The binder covered a largely helical surface of a DUF1127 domain-containing protein from Rhodobacterales, where nonpolar side chains lay beside several acidic ones and a short loop joined two of the helices. Nothing was tested at the bench: the structures and all effects on binding were predictions of a model.

The target sequence was: MAYANDIRTVAPASTGSFGGVFKTVAERYARYRVYRETVAELSGLSDRDLSDLGLSRASIRAVAHTAAYGG

The starting binder, an antibody Fv, was: VH: QVQLVQSGAEVKKPGSSVKVSCKASGGTFGDLSSHWVRQAPGQGLEWIGRIVYFDDTTNYNQKFKGRATITADKSTSTAYMELSSLRSEDTAVYYCARQELLEGLALAYWGQGTLVTVSS VL: QIQLTQSPSSLSASVGDRVTITCSASSSVSLFYWYQQKPGKAPKAWIYYGSKLASGVPSRFSGSGSGTDYTLTISSLQPEDFATYYCQQTKNRLLTFGGGTKVEIK

This is the structural model for those sequences.
């Protein structure tokens, strides 16, 4: 557990948007993670399995972008 | 967590049409396609069709070609299935379902089902 | 269009029994799945790619097979396993479900 997040100075920003900022950052990471996982999973399928699912290897990244970000 | 919420039960006369909606909410996950599956009382599961969100490509069980129309509105995360020329044998619970990519594209997310009753 | 034939259509077994359900496809398939459905509920994904357990599925369940012949096995049946099990395949952008196997606990 020796992480660099051992910052004792935890005074929150005096501005009131602290929770909103973390929520936005967490959401961006979650969408990016969906993108990366989608690319990885679809890239591991055979050409035949992709075709049976109605997908193509050439479109994997575009399909993953739509899945993560809605197009 | 991802939830699929469908429109309410419907009672229809033979020859009419029904349009069932399915709204996704909560969570973030890979939205590849939306599927529709029905189950008549006491019967098994029957796949109707699906729409691929990337390019709006649709595929249908041949049994429903010409009668079923599946559409999606990605801006509201809502899929629709319309079935026309209804007959009494179309009485069933209609489910929407979505794939889970990390479980082999299995249909892992299901709506609560919409009972459609077709009677005179 | 590919037909899936499940056998048996129903069975009764005692807690602790080994239960085997089969599903035969009319032609060779590779994208193959099993679902569990309890009365009044939507189906749950159970086994994917013929043999991999979905999240939360107990290890007493297993799937095997390839090509045209697939099986779902419960090594030691439990009371919560009372359900109907469906096989499903995907080929040429089309999906097919088997007719289901109802498992009843004696």
């Amino acid at each position: 557990m020796a992480y660099a997040n051992d910052i004792r100075t935890v005074a929150p920003a005096s501005t009131g948007s602290f929770g909103g900022v973390f929520k936005t950052v967490a959401e961006r990471y979650a969408r990016y993670r969906v993108y990366r996982e989608t690319v990885a999973e679809l890239s591991g399928l055979s050409d035949r399995d992709l075709s049976d699912l109605g997908l193509s290897r050439a479109s994997i990244r575009a399909v993953a972008h739509t899945a993560a970000y809605g197009g | 967590q991802v939830q699929l919420v469908q429109s309410g039960a419907e009672v229809k006369k033979p020859g009419s049409s029904v349009k069932v909606s399915c709204k996704a909410s909560g969570g973030t996950f890979g939205d590849l396609s939306s599927h529709w599956v029905r189950q008549a009382p006491g019967q098994g599961l029957e796949w109707i069709g699906r729409i691929v969100y990337f390019d709006d490509t649709t595929n249908y069980n041949q049994k429903f070609k010409g009668r079923a129309t599946i559409t999606a509105d990605k801006s509201t995360s809502t899929a629709y299935m319309e079935l026309s020329s209804l007959r009494s044998e179309d009485t069933a619970v209609y489910y929407c379902a979505r794939q889970e990519l990390l479980e082999g594209l299995a249909l892992a997310y299901w709506g609560q089902g919409t009972l459609v009753t077709v009677s005179s | 269009q590919i037909q899936l034939t499940q056998s048996p259509s129903s069975l009764s077994a005692s807690v602790g029994d080994r239960v085997t359900i089969t599903c035969s496809a009319s032609s060779s398939v590779s994208l193959f799945y099993w679902y569990q459905q309890k009365p009044g509920k939507a189906p749950k994904a159970w086994i994917y790619y013929g043999s991999k357990l979905a999240s939360g599925v107990p290890s007493r369940f297993s799937g095997s097979g390839s090509g045209t012949d697939y099986t779902l096995t419960i090594s030691s049946l439990q009371p919560e396993d009372f359900a109907t099990y469906y096989c499903q395949q995907t080929k040429n952008r089309l999906l097919t479900f088997g007719g289901g196997t109802k498992v009843e606990i004696k």

Residues were numbered sequentially along each chain, and binder residues are identified here as heavy or light. Initially, the heavy chain reached target Arg31, Glu37, Thr38, Leu53, Ala62 and Val63, while the light chain gathered around target Asp49, Asp52 and Leu53. Each step applied one or more substitutions to the running best and was compared with it.

## Step 1: Heavy 31, light 31 and 90

Heavy Asp31Met with light Leu31Arg and Thr90Arg was predicted to diminish binding, and the starting design was kept. Both arginines formed salt bridges with target Asp49, and light Arg90 also paired with target Asp52. However, the leucine's packing on target Leu53 disappeared, the binder shifted, and light Ser30 and Tyr49 lost their hydrogen bonds. These losses may have outweighed the new charge pairs. Heavy position 31 remained peripheral.

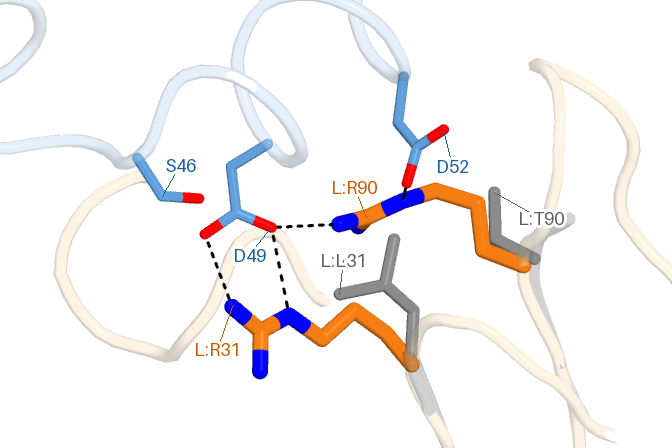
Light Leu31Arg and Thr90Arg near target Ser46, Asp49 and Asp52, with the old binder overlaid on the new pose (old side chains gray, new orange, target blue). Throughout, dashed lines are the polar contacts of just the one model drawn; some don't hold up in repeat predictions, and the text doesn't count them.

## Step 2: Heavy 29, 52 and 102

Heavy Phe29Met, Val52Ile and Leu102Lys were favored by the calculation and entered the running best. The isoleucine reached target Gly54, where the shorter valine had made no lasting contact, and the lysine added a salt bridge to the packing on target Glu37. The methionine, like its predecessor, only grazed the target. Heavy Phe54 also spread onto target Ser59 and Thr66, although light Tyr49 lost its hydrogen bond. No single substitution could be credited.

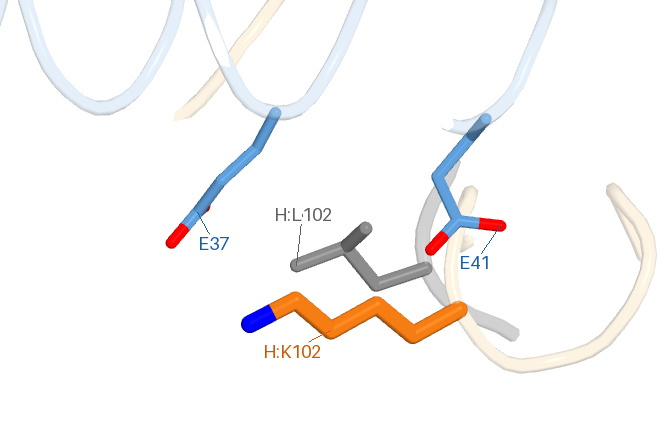
Heavy Leu102Lys beside target Glu37 and Glu41.

## Step 3: Heavy 53

With heavy Tyr53Leu, the design was predicted to bind worse and was set aside. The tyrosine had merely brushed target Thr66, and the leucine found no stable partner. Yet the binder moved, and the hydrogen bond from heavy Arg50 switched from the backbone of target Leu53 to that of Asp52. The ring may therefore have helped position CDR-H2.

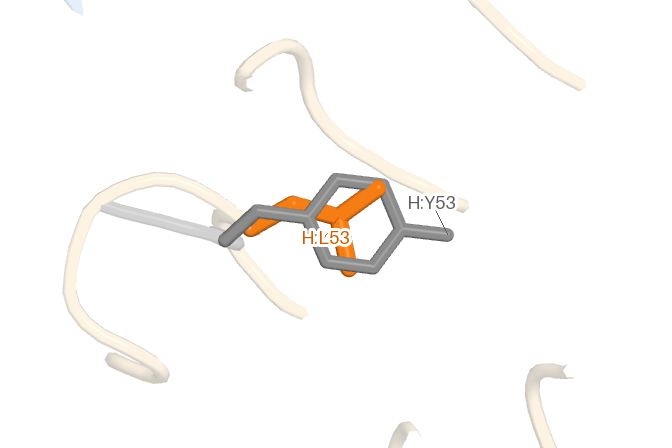
Heavy Tyr53Leu, with the old binder overlaid on the new pose and no target residue near enough to draw.

## Step 4: Light 30, 92 and 93

Light Ser30Asp, Asn92Arg and Arg93Tyr were predicted to be strongly deleterious and were dropped. The aspartate exchanged a hydrogen bond to target Asp49 for a salt bridge with target Arg48, but brought negative charge close to target Asp52. Both CDR-L3 positions kept their backbone bonds to that residue, while packing on target Gly54 was lost. Charge repulsion plausibly contributed.

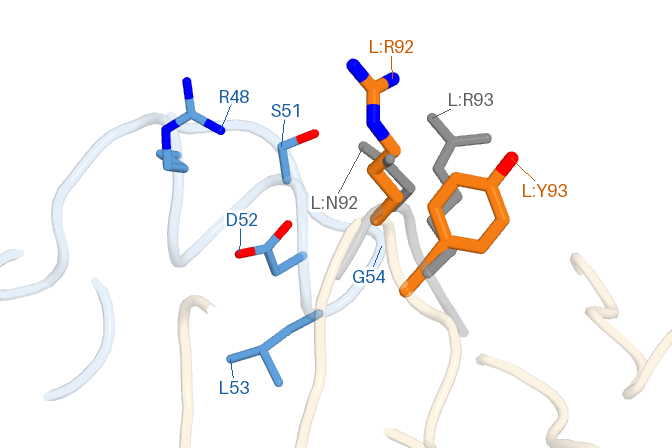
Light Arg93Tyr and Asn92Arg near target Arg48 and Ser51 through Gly54.

## Step 5: Light 91

Light Lys91Gly was predicted to be neutral, so the running best stood. The lysine had rested against target Asp52 while lying near the like charge of target Arg48. Glycine removed both the packing and the presumed repulsion, effects that may have cancelled.

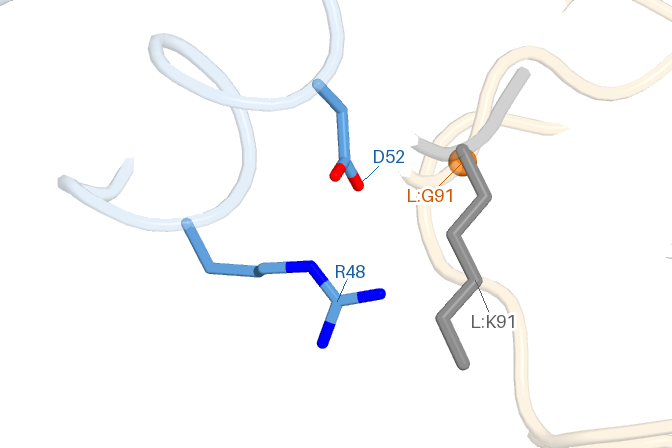
Light Lys91Gly beside target Arg48 and Asp52.

## Step 6: Light 30, 31 and 91

Light Ser30Asn, Leu31Asn and Lys91Glu made the design far less likely to bind, by the model, and were not retained. Light Asn31 took over hydrogen bonding to target Asp49 from position 30, but the leucine's packing on target Asp49 and Leu53 vanished, as did the lysine's on target Asp52. A polar contact apparently made a poor replacement, and glutamate may have been unwelcome near the acidic patch.

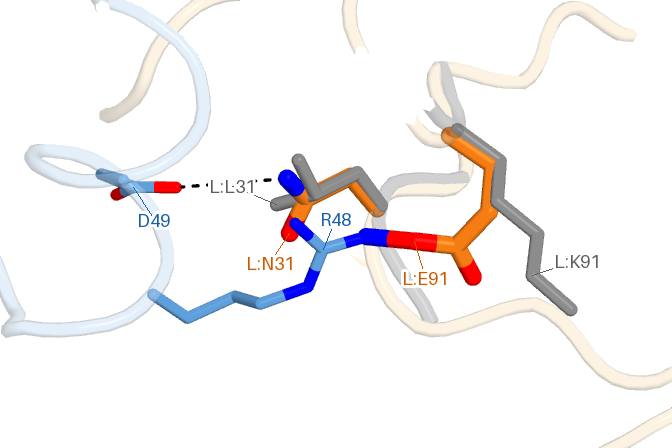
Light Leu31Asn and Lys91Glu near target Arg48 and Asp49, with the old binder overlaid on the new pose.

## Step 7: Heavy 31

Heavy Asp31Ala was predicted to boost binding and was carried forward. The backbone hydrogen bond to target Ala67 passed from this position to heavy Gly30, and heavy Met29 settled against target Arg31 and Val34, although some packing elsewhere was lost. Since the alanine itself hardly met the target, the benefit probably came from a reseating of CDR-H1 once the carboxylate was gone.

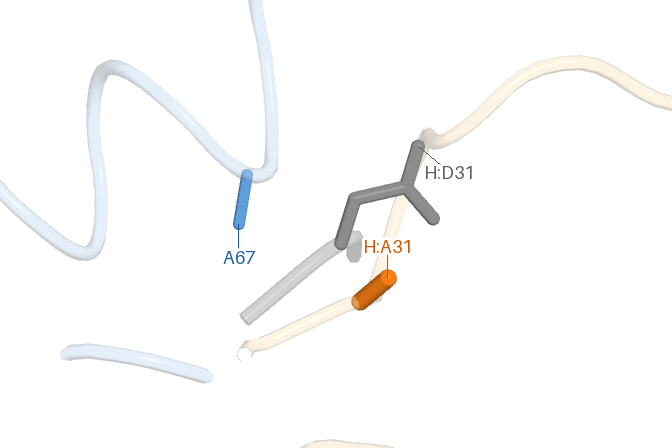
Heavy Asp31Ala beside target Ala67.

## Step 8: Light 31

The calculation disfavored light Leu31Lys, and leucine stayed. Lysine formed a salt bridge with target Asp49 but gave up target Leu53, while light Tyr49 drew away from target Leu45. This isolated substitution suggested, consistent with steps 1 and 6, that nonpolar contact here was worth more than a polar bond to the aspartate.

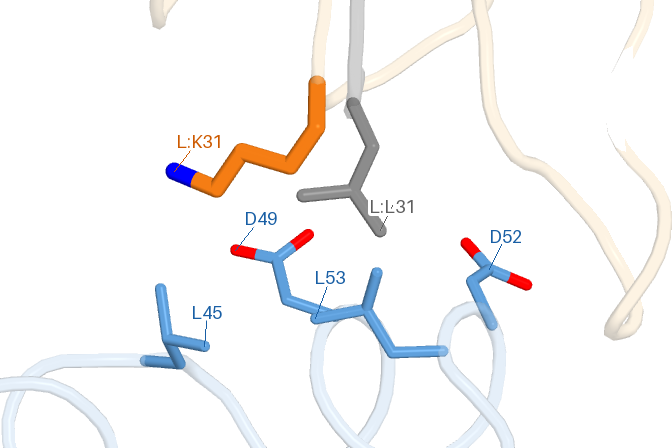
Light Leu31Lys among target Leu45, Asp49, Asp52 and Leu53.

## Step 9: Heavy 28 and 29, light 92

Heavy Thr28Ser and Met29Phe with light Asn92Tyr gave a variant predicted to bind worse, which was discarded. The phenylalanine still lay against target Arg31 and Val34, the tyrosine kept the backbone bond to target Asp52, and the serine surrendered only glancing contacts. Heavy Leu32 left target Leu55, but packing was gained elsewhere, so the contacts offered no clear explanation.

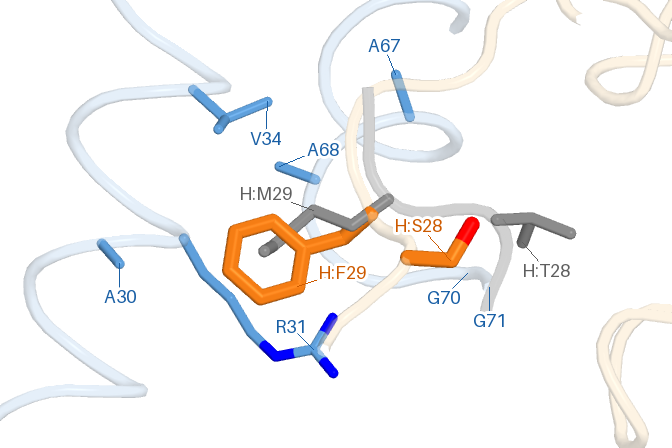
Heavy Met29Phe and Thr28Ser near target residues including Arg31, Val34 and Ala67.

## Step 10: Heavy 52 and 102, light 93

Heavy Ile52Phe and Lys102Leu with light Arg93Gly produced a design predicted to bind better, which became the running best. The phenylalanine covered target Leu55 as well as Gly54. Heavy Lys102 had by now only a faint contact with target Glu37, whereas leucine packed against both that residue and target Val34. The glycine lost contact with target Gly54 but preserved the backbone bond to target Asp52. Broader nonpolar burial, shared by heavy Leu32 and Phe54, seemed the likeliest explanation.

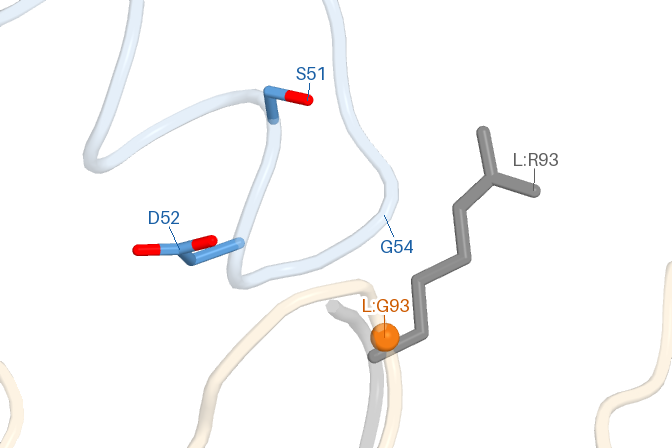
Light Arg93Gly near target Ser51, Asp52 and Gly54.

## Step 11: Light 49

Light Tyr49Glu left predicted binding essentially unchanged and was not adopted. The tyrosine's hydrogen bond to target Glu41 disappeared, and the glutamate made no persistent contact. That bond had come and gone in earlier variants and probably contributed little.

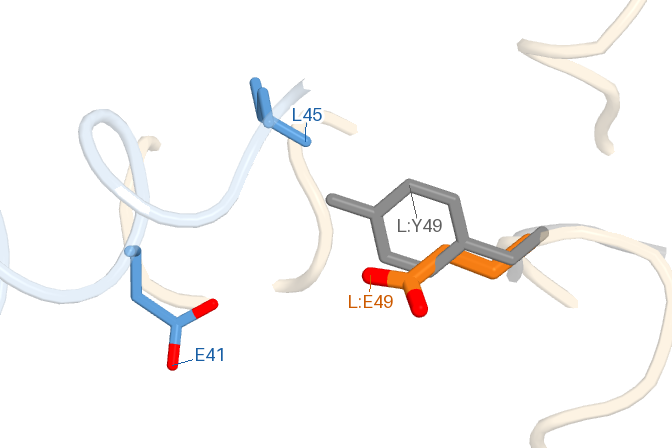
Light Tyr49Glu near target Glu41 and Leu45.

## Step 12: Heavy 30 and 102, light 91

Heavy Gly30Ile and Leu102Thr with light Lys91Asn were strongly disfavored by the calculation, leaving the running best in place. The isoleucine reached target Val34, but the backbone bond to target Ala67 broke and heavy Met29 lost its packing, perhaps because a branched residue distorted the loop. The threonine no longer held target Val34 or Glu37. A new hydrogen bond from the asparagine to target Asp52 evidently did not compensate.

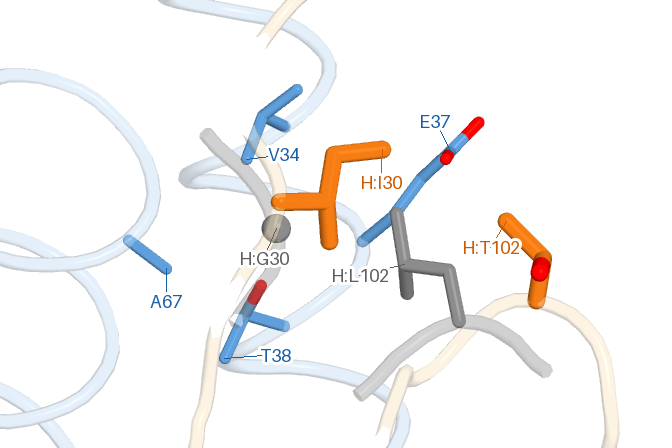
Heavy Gly30Ile and Leu102Thr near target Val34, Glu37, Thr38 and Ala67.

## Step 13: Heavy 28, 52 and 99

Heavy Thr28His, Phe52Glu and Gln99Phe were predicted to diminish binding sharply and were rejected. The histidine gained packing on target Val34, and the new phenylalanine on target Leu53. The glutamate, however, scarcely reached the loop that the ring had covered, and heavy Leu32 disengaged from target Leu55 and Val63. Placing a charge beside this nonpolar patch was a likely cost.

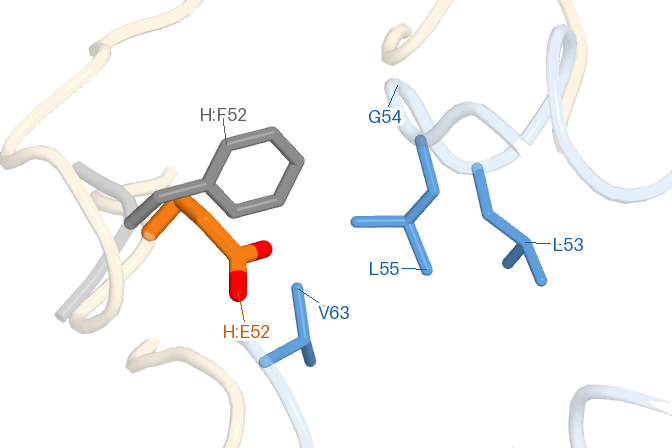
Heavy Phe52Glu near target Leu53, Gly54, Leu55 and Val63.

## Step 14: Heavy 54 and 101, light 49

The variant carrying heavy Phe54Leu and Leu101Trp with light Tyr49Met was predicted to bind far worse and went no further. The leucine kept target Ala62 and Val63 but released Leu55, Ser59 and Thr66. The tryptophan added target Leu55 just as heavy Leu32 lost it, which hinted at crowding. Methionine removed the hydrogen bond to target Glu41, probably a minor loss given step 11.

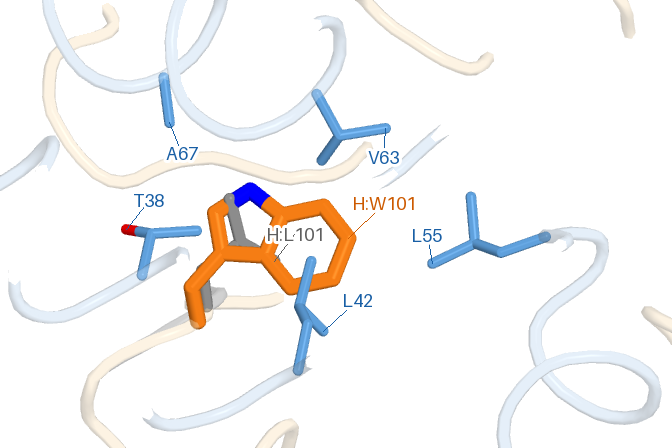
Heavy Leu101Trp among target Thr38, Leu42, Leu55, Val63 and Ala67.

## Step 15: Heavy 52 and 54, light 93

Together, heavy Phe52Tyr and Phe54Ile with light Gly93Lys were predicted to be neutral, and the running best was unchanged. The tyrosine traded packing for a hydrogen bond to the backbone of target Leu53. The isoleucine held target Ala62, Val63 and Thr66 but not Leu55 or Ser59, while the lysine kept the backbone bond and added contact with target Gly54. Gains and losses appeared to balance.

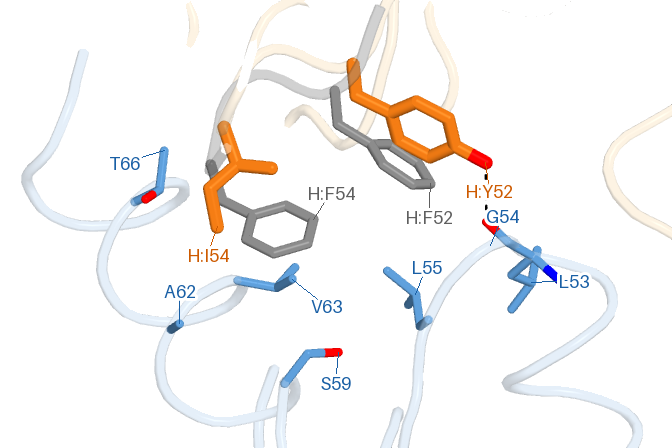
Heavy Phe54Ile and Phe52Tyr near target residues including Leu53, Leu55, Ala62, Val63 and Thr66.

## The resulting interface

The best design overall was that of step 10, predicted to bind far better than the start. It differed by heavy Phe29Met, Asp31Ala and Val52Phe and light Arg93Gly.

Its sequence was: VH: QVQLVQSGAEVKKPGSSVKVSCKASGGTMGALSSHWVRQAPGQGLEWIGRIFYFDDTTNYNQKFKGRATITADKSTSTAYMELSSLRSEDTAVYYCARQELLEGLALAYWGQGTLVTVSS VL: QIQLTQSPSSLSASVGDRVTITCSASSSVSLFYWYQQKPGKAPKAWIYYGSKLASGVPSRFSGSGSGTDYTLTISSLQPEDFATYYCQQTKNGLLTFGGGTKVEIK

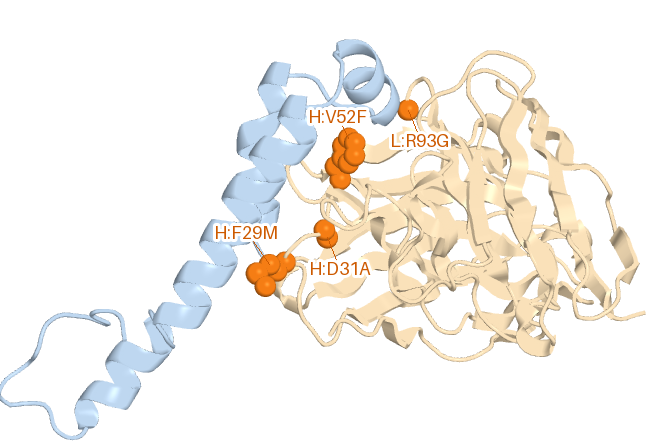
The final complex, with the target pale blue, the binder pale orange and side chains that differ from the start as orange spheres.

The predictions favored a nonpolar heavy-chain surface: Phe52 over target Gly54 and Leu55, Phe54 extending from target Leu55 to Thr66, and leucines at 32, 101, 102 and 105 around target Val34, Leu42, Leu55 and Val63. In CDR-H1, they favored small residues at heavy 30 and 31, with a backbone bond to target Ala67 and heavy Met29 against the helix. On the light chain, they favored Ser30 bonded to target Asp49, Leu31 against target Leu53, and backbone bonds from positions 92 and 93 to target Asp52. The side chains of light Tyr49 and Lys91 appeared individually dispensable.

The calculation disfavored leucine for heavy Tyr53 and lysine for light Leu31. Less certainly, because they came in combinations, it argued against acids at heavy 52 or light 30, added bulk at heavy 30 or 101, and a short polar residue at heavy 102. Despite the target's acidic patch, the predictions favored preserving nonpolar packing over exchanging it for salt bridges.